A binder at this site on prefoldin subunit 4 from Phlebobranchia must fit a helical surface where leucines lie among charged side chains. Lysine and arginine dominate one stretch, while another carries acidic and neutral polar groups, so covering the nonpolar surface also means accommodating charges of both signs. The binder is a nanobody, and both chains are numbered sequentially, without an antibody numbering scheme. All structures and binding outcomes are computed, and none has been tested experimentally.

Target sequence: MATKIDNDIHVTLEDQKKINLFARKNGRLNELRADVEEAKKRLQNIEDASDDLELLDDEETIGYKIGEVFIDHSLTHTQELLEQDKKNVEEEITGLKESIADVESLLKNLKVQLYAKFGDNINLEE

Starting nanobody: QVQLVESGGGLVQPGGSLRLSCVASGFNFDFDDMNWFRQAPGKEREFVAGVNAEEGIPYYADSVKGRFTVSRDDAKNTVYLQMNSLKPEDTGVYYCKRVNDDPPLNLWGQGTQVTVSS

Computed backbone of the complex, before any changes:
């Protein structure tokens, strides 16, 4: 994100450091939000697979992907693997959301500082 | 082995000062932002202050701005929280946290107790 400041405003070195930090952390925030959305998609795929397994006979052998490898498993073992994957993805989402909260705290504080100094001469709303 | 260890808490009268330290071991935090949180009995952890890695810019919760100062000494792998003009509302367990670590590996210290009471 590019932060805009009018030409007539004097920007100190410390101001420039804050502006640069805001832009960099805002970019990081966007990355983290995209990572959450990707993890949510993986969680939905796991939930869909789990729902599909509830429709199967107990004696069927089911292919299951672990990384790039398919391994045939009993229905019960496959359900256990999916539950572990679900837990792993849920923990990942929780950690990403904590990271988002941390970055949002920093951005909120920087926004207050920059608007206090520059007012309408800066735009940090994206 | 990766850990954060807080110290410097204690019992102090209102208006007093304390300086907290958080020492990292098992990793180099030169590139990690470091935050301080606190938790009063029966309440959720709340953000107090932080300092970003490269620019060294501090940031504060409104409730402590002007009274607390956060700083870092990367050579000692340590982040500090200087707490001045302490109030009973500042009572709680103070934790440090590494920011932007791997999502499955949120790293918190064990905390140090700060009690402000007359």
């Amino acid at each position: 994100m590019a932060t805009k400041i009018d030409n007539d405003i004097h920007v100190t070195l410390e101001d420039q450091k804050k502006i640069n930090l805001f832009a960099r952390k805002n970019g990081r925030l966007n990355e983290l939000r995209a990572d959450v959305e990707e993890a949510k998609k993986r969680l939905q795929n796991i939930e869909d697979a789990s729902d599909d397994l509830e429709l199967l006979d107990d004696e069927e052998t089911i292919g299951y992907k672990i990384g790039e490898v398919f391994i045939d498993h009993s229905l019960t073992h496959t359900q256990e693997l999916l539950e572990q994957d679900k837990k792993n993805v849920e923990e990942e989402i929780t950690g990403l959301k904590e990271s988002i909260a941390d970055v949002e705290s920093l951005l909120k504080n920087l926004k207050v500082q920059l608007y206090a100094k520059f007012g309408d001469n800066i735009n940090l709303e994206e | 082995q990766v850990q954060l260890v807080e110290s410097g808490g204690g019992l102090v009268q209102p208006g007093g000062s304390l300086r907290l330290s958080c020492v990292a071991s098992g990793f180099n935090f030169d590139f990690d932002d470091m935050n301080w949180f606190r938790q009063a009995p029966g309440k959720e952890r709340e953000f107090v202050a932080g300092v970003n890695a490269e620019e060294g810019i501090p940031y504060y919760a409104d409730s402590v701005k002007g009274r607390f100062t956060v700083s870092r000494d990367d050579a000692k792998n340590t982040v500090y929280l200087q707490m001045n003009s302490l109030k009973p509302e500042d009572t709680g367990v103070y934790y440090c946290k590494r920011v932007n670590d791997d999502p499955p590996l949120n790293l918190w210290g064990q905390g140090t107790q700060v009690t402000v009471s007359s």

Each variant is compared with the parent sequence, the best design up to that point. Mutations always refer to the binder.

The first variant carries p.Pro104Ala, at a CDR3 proline with no stable target contact. It is a better predicted binder and becomes the parent sequence. Ala104 makes no stable contact either, but neighboring Pro103 now rests against target Ser99. Removing the ring may let the loop settle differently.

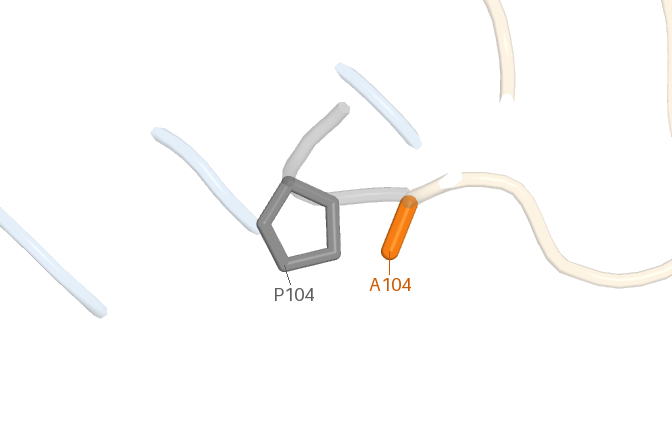
Close-up of p.Pro104Ala with the old binder laid onto the new pose, the old side chain gray and the new one orange; target residues, blue in close-ups, are too distant to be drawn. The close-ups each come from a single predicted structure, whose polar contacts are dashed; the discussion ignores those that don't recur across predictions.

The next variant combines p.Asn52Thr, p.Glu55Asp and p.Asn100His. In CDR2, Asn52 touches target Leu21, while Glu55 lies against target Lys17 and forms a salt bridge with Arg24; Asn100 in CDR3 has no stable contact. Predicted binding is essentially unchanged, and the parent sequence stays. Thr52 contacts target Leu106 instead, Asp55 pairs with Lys17, and His100 finds no partner. Contacts appear to be exchanged with little net gain.

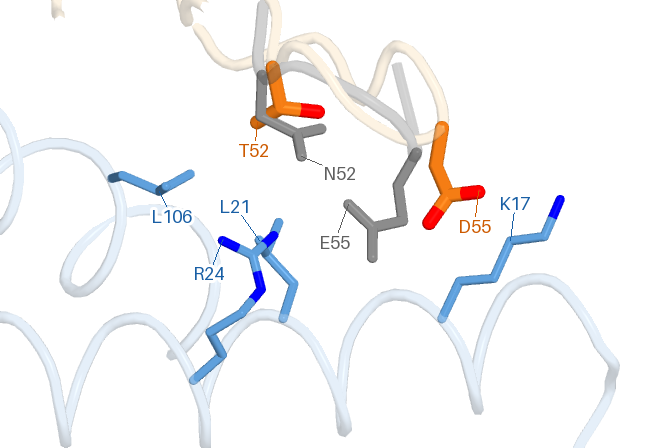
The p.Glu55Asp and p.Asn52Thr sites with target Lys17, Leu21, Arg24 and Leu106.

With p.Glu54Asp, p.Glu55Asp and p.Pro103Phe, the residues replaced are Glu54, which grazes target Arg24, Glu55, which pairs with it, and Pro103, beside target Ser99. The combination is computed to be strongly unfavorable. No reliable pose emerges, so the effects of shorter acids and a bulky loop residue cannot be separated.

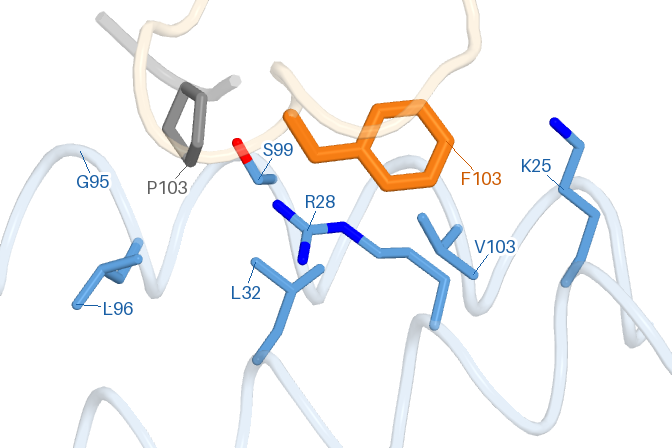
The p.Pro103Phe site with target Lys25, Arg28, Leu32, Gly95, Leu96, Ser99 and Val103.

On its own, p.Glu55Asp removes one methylene from the side chain that meets target Lys17 and Arg24. This variant is a much poorer predicted binder and has no dependable placement on the target. Reach toward Arg24 may matter, but the penalty depends on context, since Asp55 is tolerated alongside Thr52 and His100.

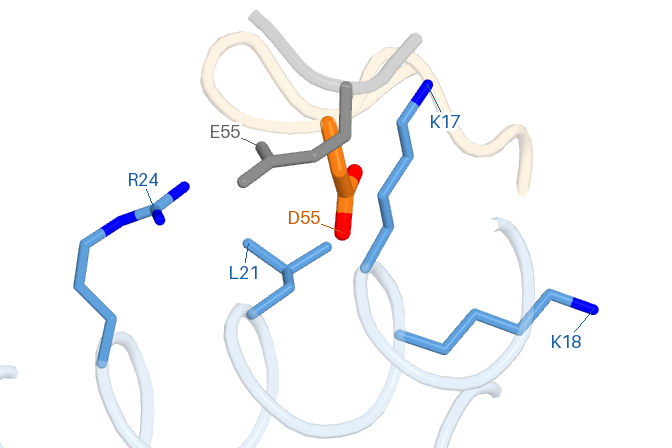
The p.Glu55Asp variant laid onto the parent's pose, with target Lys17, Lys18, Leu21 and Arg24.

Another variant joins p.Asn52Asp, p.Ile57Val and p.Val99Ala. Asn52 contacts target Leu21, Ile57 covers target Lys18 and Leu21, and Val99 sits against target Asp102. The set is computed to be highly unfavorable. Asp52 and Val57 keep their partners, but Ala99 hardly reaches Asp102. Thinner packing and a charge beside leucine plausibly outweigh the new salt bridges from binder Glu54 and Asp101 to target Arg24 and Arg28, respectively.

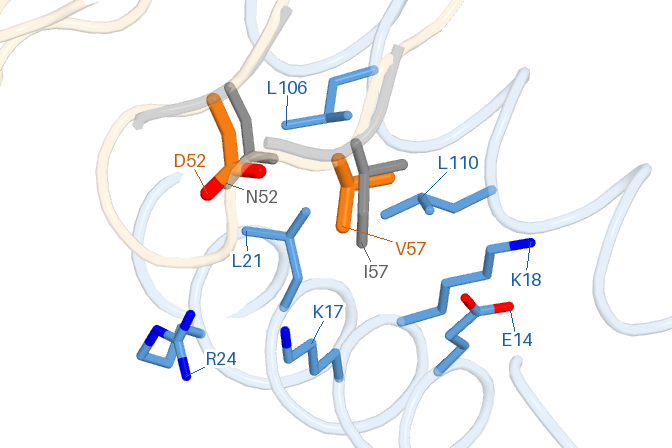
The p.Ile57Val and p.Asn52Asp sites with target Lys17, Lys18, Leu21, Arg24, Leu106 and Leu110.

The mutations p.Asn52Ser, p.Tyr59Trp and p.Lys97Phe alter the contact with target Leu21, the tyrosine lying over target Leu106 and Asn109, and a CDR3 salt bridge to target Asp102. A far poorer predicted binder results, with its orientation unresolved. Phenylalanine cannot pair with a carboxylate and tryptophan may crowd the helix, though neither effect is isolated.

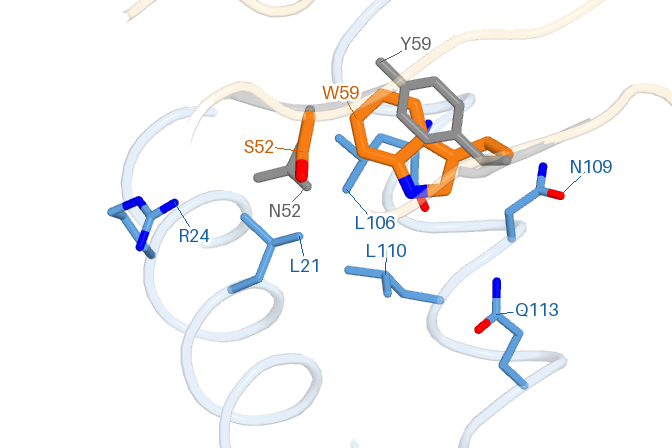
The p.Tyr59Trp and p.Asn52Ser sites laid onto the parent's pose, with target Leu21, Arg24, Leu106, Asn109, Leu110 and Gln113.

In the variant bearing p.Tyr59Ile, p.Lys97Arg and p.Asp101Glu, the original residues respectively cover target Leu106 and Asn109, pair with target Asp102, and make a backbone hydrogen bond to target Arg28. The computed effect is about neutral, leaving the parent sequence in place. Ile59 additionally reaches target Leu110, Arg97 keeps the salt bridge, and Glu101 adds one with Arg28. Losses may offset these gains, including the backbone hydrogen bond from binder Tyr60 to Asn109.

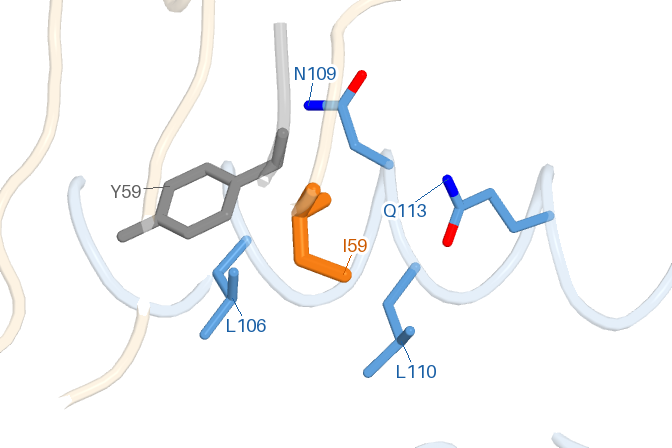
The p.Tyr59Ile site with target Leu106, Asn109, Leu110 and Gln113.

The single mutation p.Pro58Thr replaces a CDR2 proline that only brushes target Gln113. It makes little difference to predicted binding and is not retained. Thr58 gains a backbone hydrogen bond with Gln113, which may be too peripheral to contribute much.

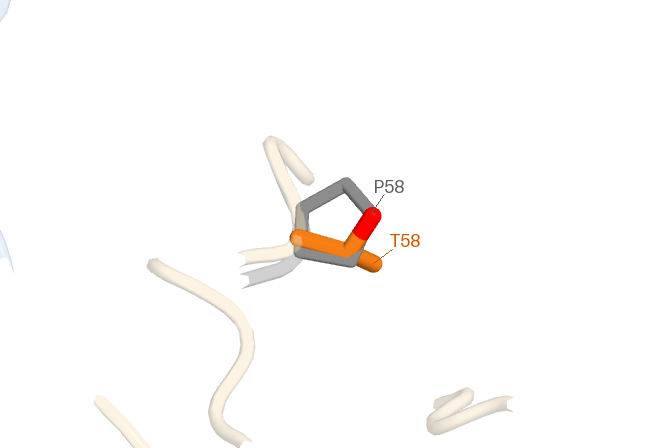
The p.Pro58Thr site, with no target residue near enough to be drawn.

In CDR1, p.Asp33Gln neutralizes the acid that forms a salt bridge with target Lys25. This is computed to be unfavorable. Gln33 instead hydrogen-bonds to the backbone of target Asp102 and touches Leu106, while binder Asp101 takes over Lys25. These and other new contacts apparently fail to replace the original charge pair.

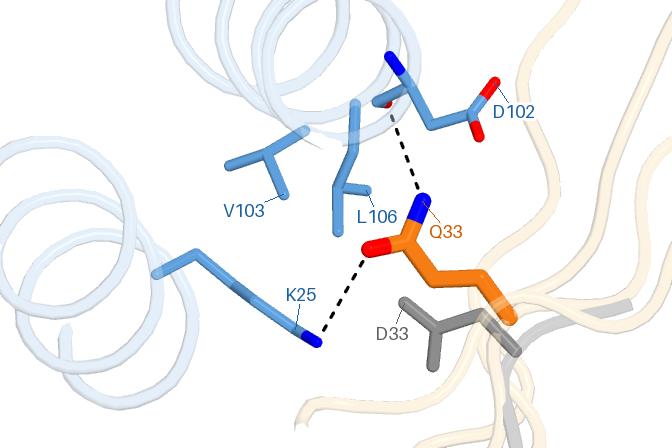
The p.Asp33Gln site with target Lys25, Asp102, Val103 and Leu106.

The combination of p.Ile57Glu, p.Tyr59Trp and p.Lys97Arg changes the residues facing target Lys18 and Leu21, Leu106 and Asn109, and Asp102, respectively. It gives a much poorer predicted binder without a credible pose. Because Arg97 is tolerated in another combination, the likelier causes are the charge placed against Leu21 or the larger ring at position 59.

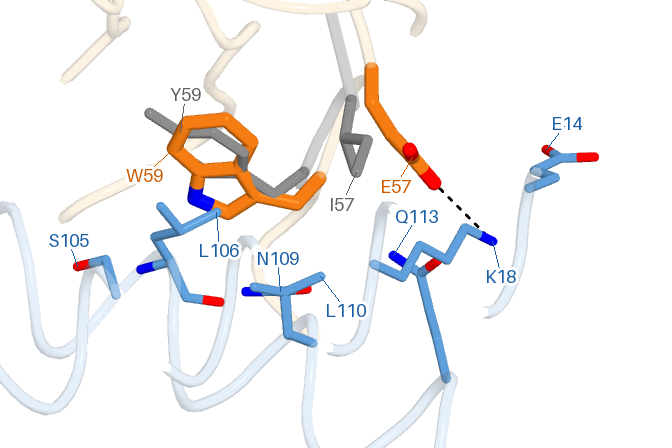
The p.Ile57Glu and p.Tyr59Trp sites with target Glu14, Lys18, Ser105, Leu106, Asn109, Leu110 and Gln113.

With p.Asp33Lys, the charge opposite target Lys25 is reversed. The mutation is computed to be severely unfavorable, and the model cannot place the binder with confidence. Repulsion between the lysines is a reasonable explanation, consistent with the milder penalty for neutral glutamine.

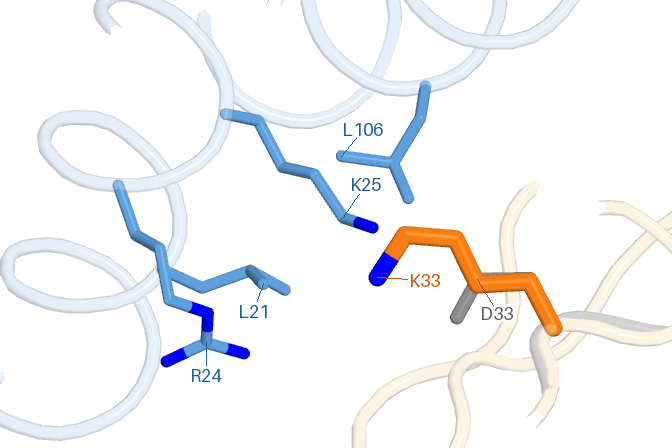
The p.Asp33Lys variant laid onto the parent's pose, with target Leu21, Arg24, Lys25 and Leu106.

Introduced alone, p.Asn100His changes a CDR3 residue that has no lasting contact with the target. Predicted binding remains about level, so the parent sequence stands. Histidine also stays unengaged, suggesting that this side chain contributes little to the interface.

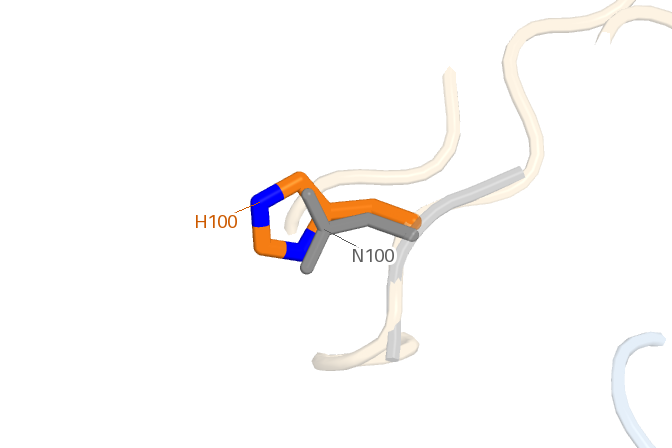
The p.Asn100His site, with no target residue within drawing distance.

A further variant carries p.Asn52Asp, p.Val99Gln and p.Asp101Ser, at residues that touch target Leu21, lie against Asp102 and make a backbone hydrogen bond to Arg28, respectively. It is a far poorer predicted binder, with no trustworthy pose. Both variants containing Asp52 also lose Val99, so the cost of added charge cannot be distinguished from that of altered packing.

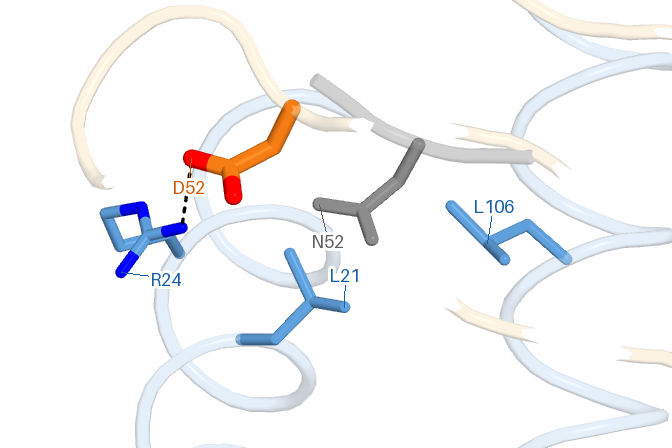
The p.Asn52Asp site with target Leu21, Arg24 and Leu106.

The mutation p.Tyr59Phe removes the hydroxyl from the ring over target Leu106 and Asn109. The prediction barely shifts, and the parent sequence is kept. Phe59 preserves both contacts and adds target Leu21 and Leu110, while binder Phe47 loses its contact with target Ser105. The hydroxyl therefore seems dispensable.

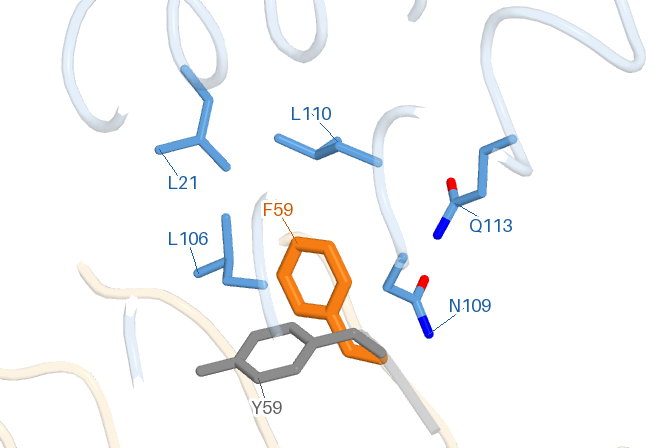
The p.Tyr59Phe site with target Leu21, Leu106, Asn109, Leu110 and Gln113.

Together, p.Glu55Asp, p.Tyr59Ser and p.Val99Ser shorten the acid paired with target Arg24 and replace the side chains covering target Leu106, Asn109 and Asp102. The variant is computed to be strongly unfavorable and yields no reliable complex. The serines offer less nonpolar surface, but Asp55 alone produces a large penalty, so their contribution is uncertain.

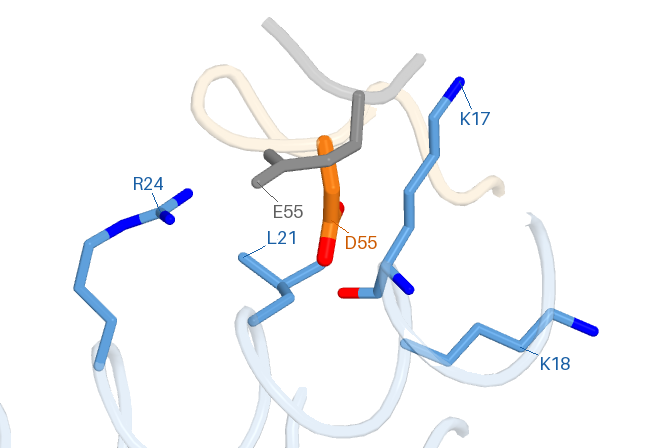
The p.Glu55Asp site laid onto the parent's pose, with target Lys17, Lys18, Leu21 and Arg24.

The mutations p.Phe29Val and p.Asn35Leu in CDR1 accompany p.Asn52Thr in CDR2. Phe29 has no stable target contact, Asn35 scarcely meets target Asp102, and Asn52 touches target Leu21. This variant is a better predicted binder and becomes the parent sequence. Leu35 fits against Asp102, Thr52 spans target Leu21 and Leu106, and Val29 remains unengaged. Binder Phe47 and Glu55 lose their contacts with target Ser105 and Lys17, respectively. Closer packing plausibly explains the gain, although no single mutation can be credited.

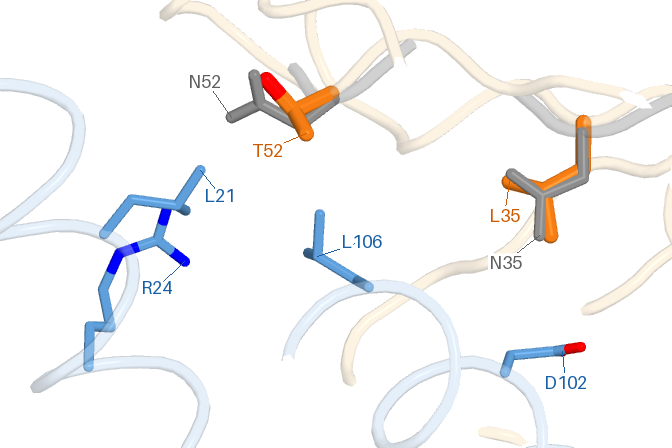
The p.Asn52Thr and p.Asn35Leu sites with target Leu21, Arg24, Asp102 and Leu106.

The best design overall thus carries p.Phe29Val, p.Asn35Leu, p.Asn52Thr and p.Pro104Ala. It is a far better predicted binder than the starting nanobody, and its interface is modelled with confidence.

Final nanobody: QVQLVESGGGLVQPGGSLRLSCVASGFNVDFDDMLWFRQAPGKEREFVAGVTAEEGIPYYADSVKGRFTVSRDDAKNTVYLQMNSLKPEDTGVYYCKRVNDDPALNLWGQGTQVTVSS

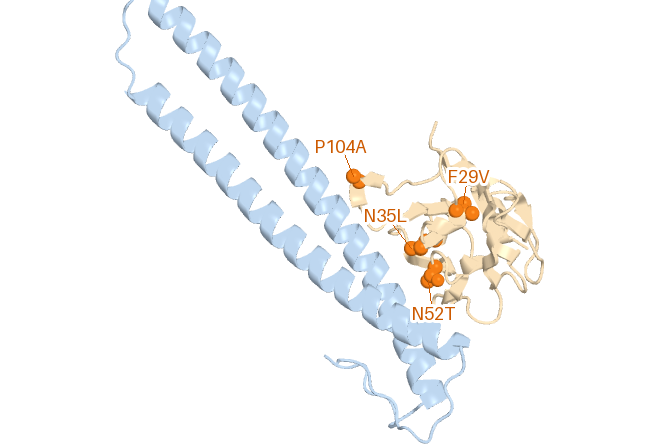
The whole final complex, with the target pale blue, the binder pale orange and side chains that differ from the start shown as orange spheres.

For this target, the predictions favor moderately sized, largely nonpolar side chains over the leucines, flanked by complementary charges. Binder Thr52, Ile57 and Tyr59 cover the patch around target Leu21 and Leu106. Position 59 also accepts phenylalanine and, in combination, isoleucine. Binder Asp33 and Glu55 supply acids for target Lys25 and Arg24, while a base at position 97 pairs with target Asp102, with Leu35 and Val99 packed alongside. Alanine is preferred to proline at binder position 104, and backbone hydrogen bonds from binder Tyr60 and Asp101 secure target Asn109 and Arg28.

The clearest changes to avoid are removing or reversing the charge at binder position 33 and shortening Glu55 on its own. Acids at 52 or 57, tryptophan or serine at 59, phenylalanine at 97 and replacements of Val99 also accompany poorer predicted binding, though only in combinations. Additional contacts alone do not ensure a better prediction, particularly when they displace an established charge pair.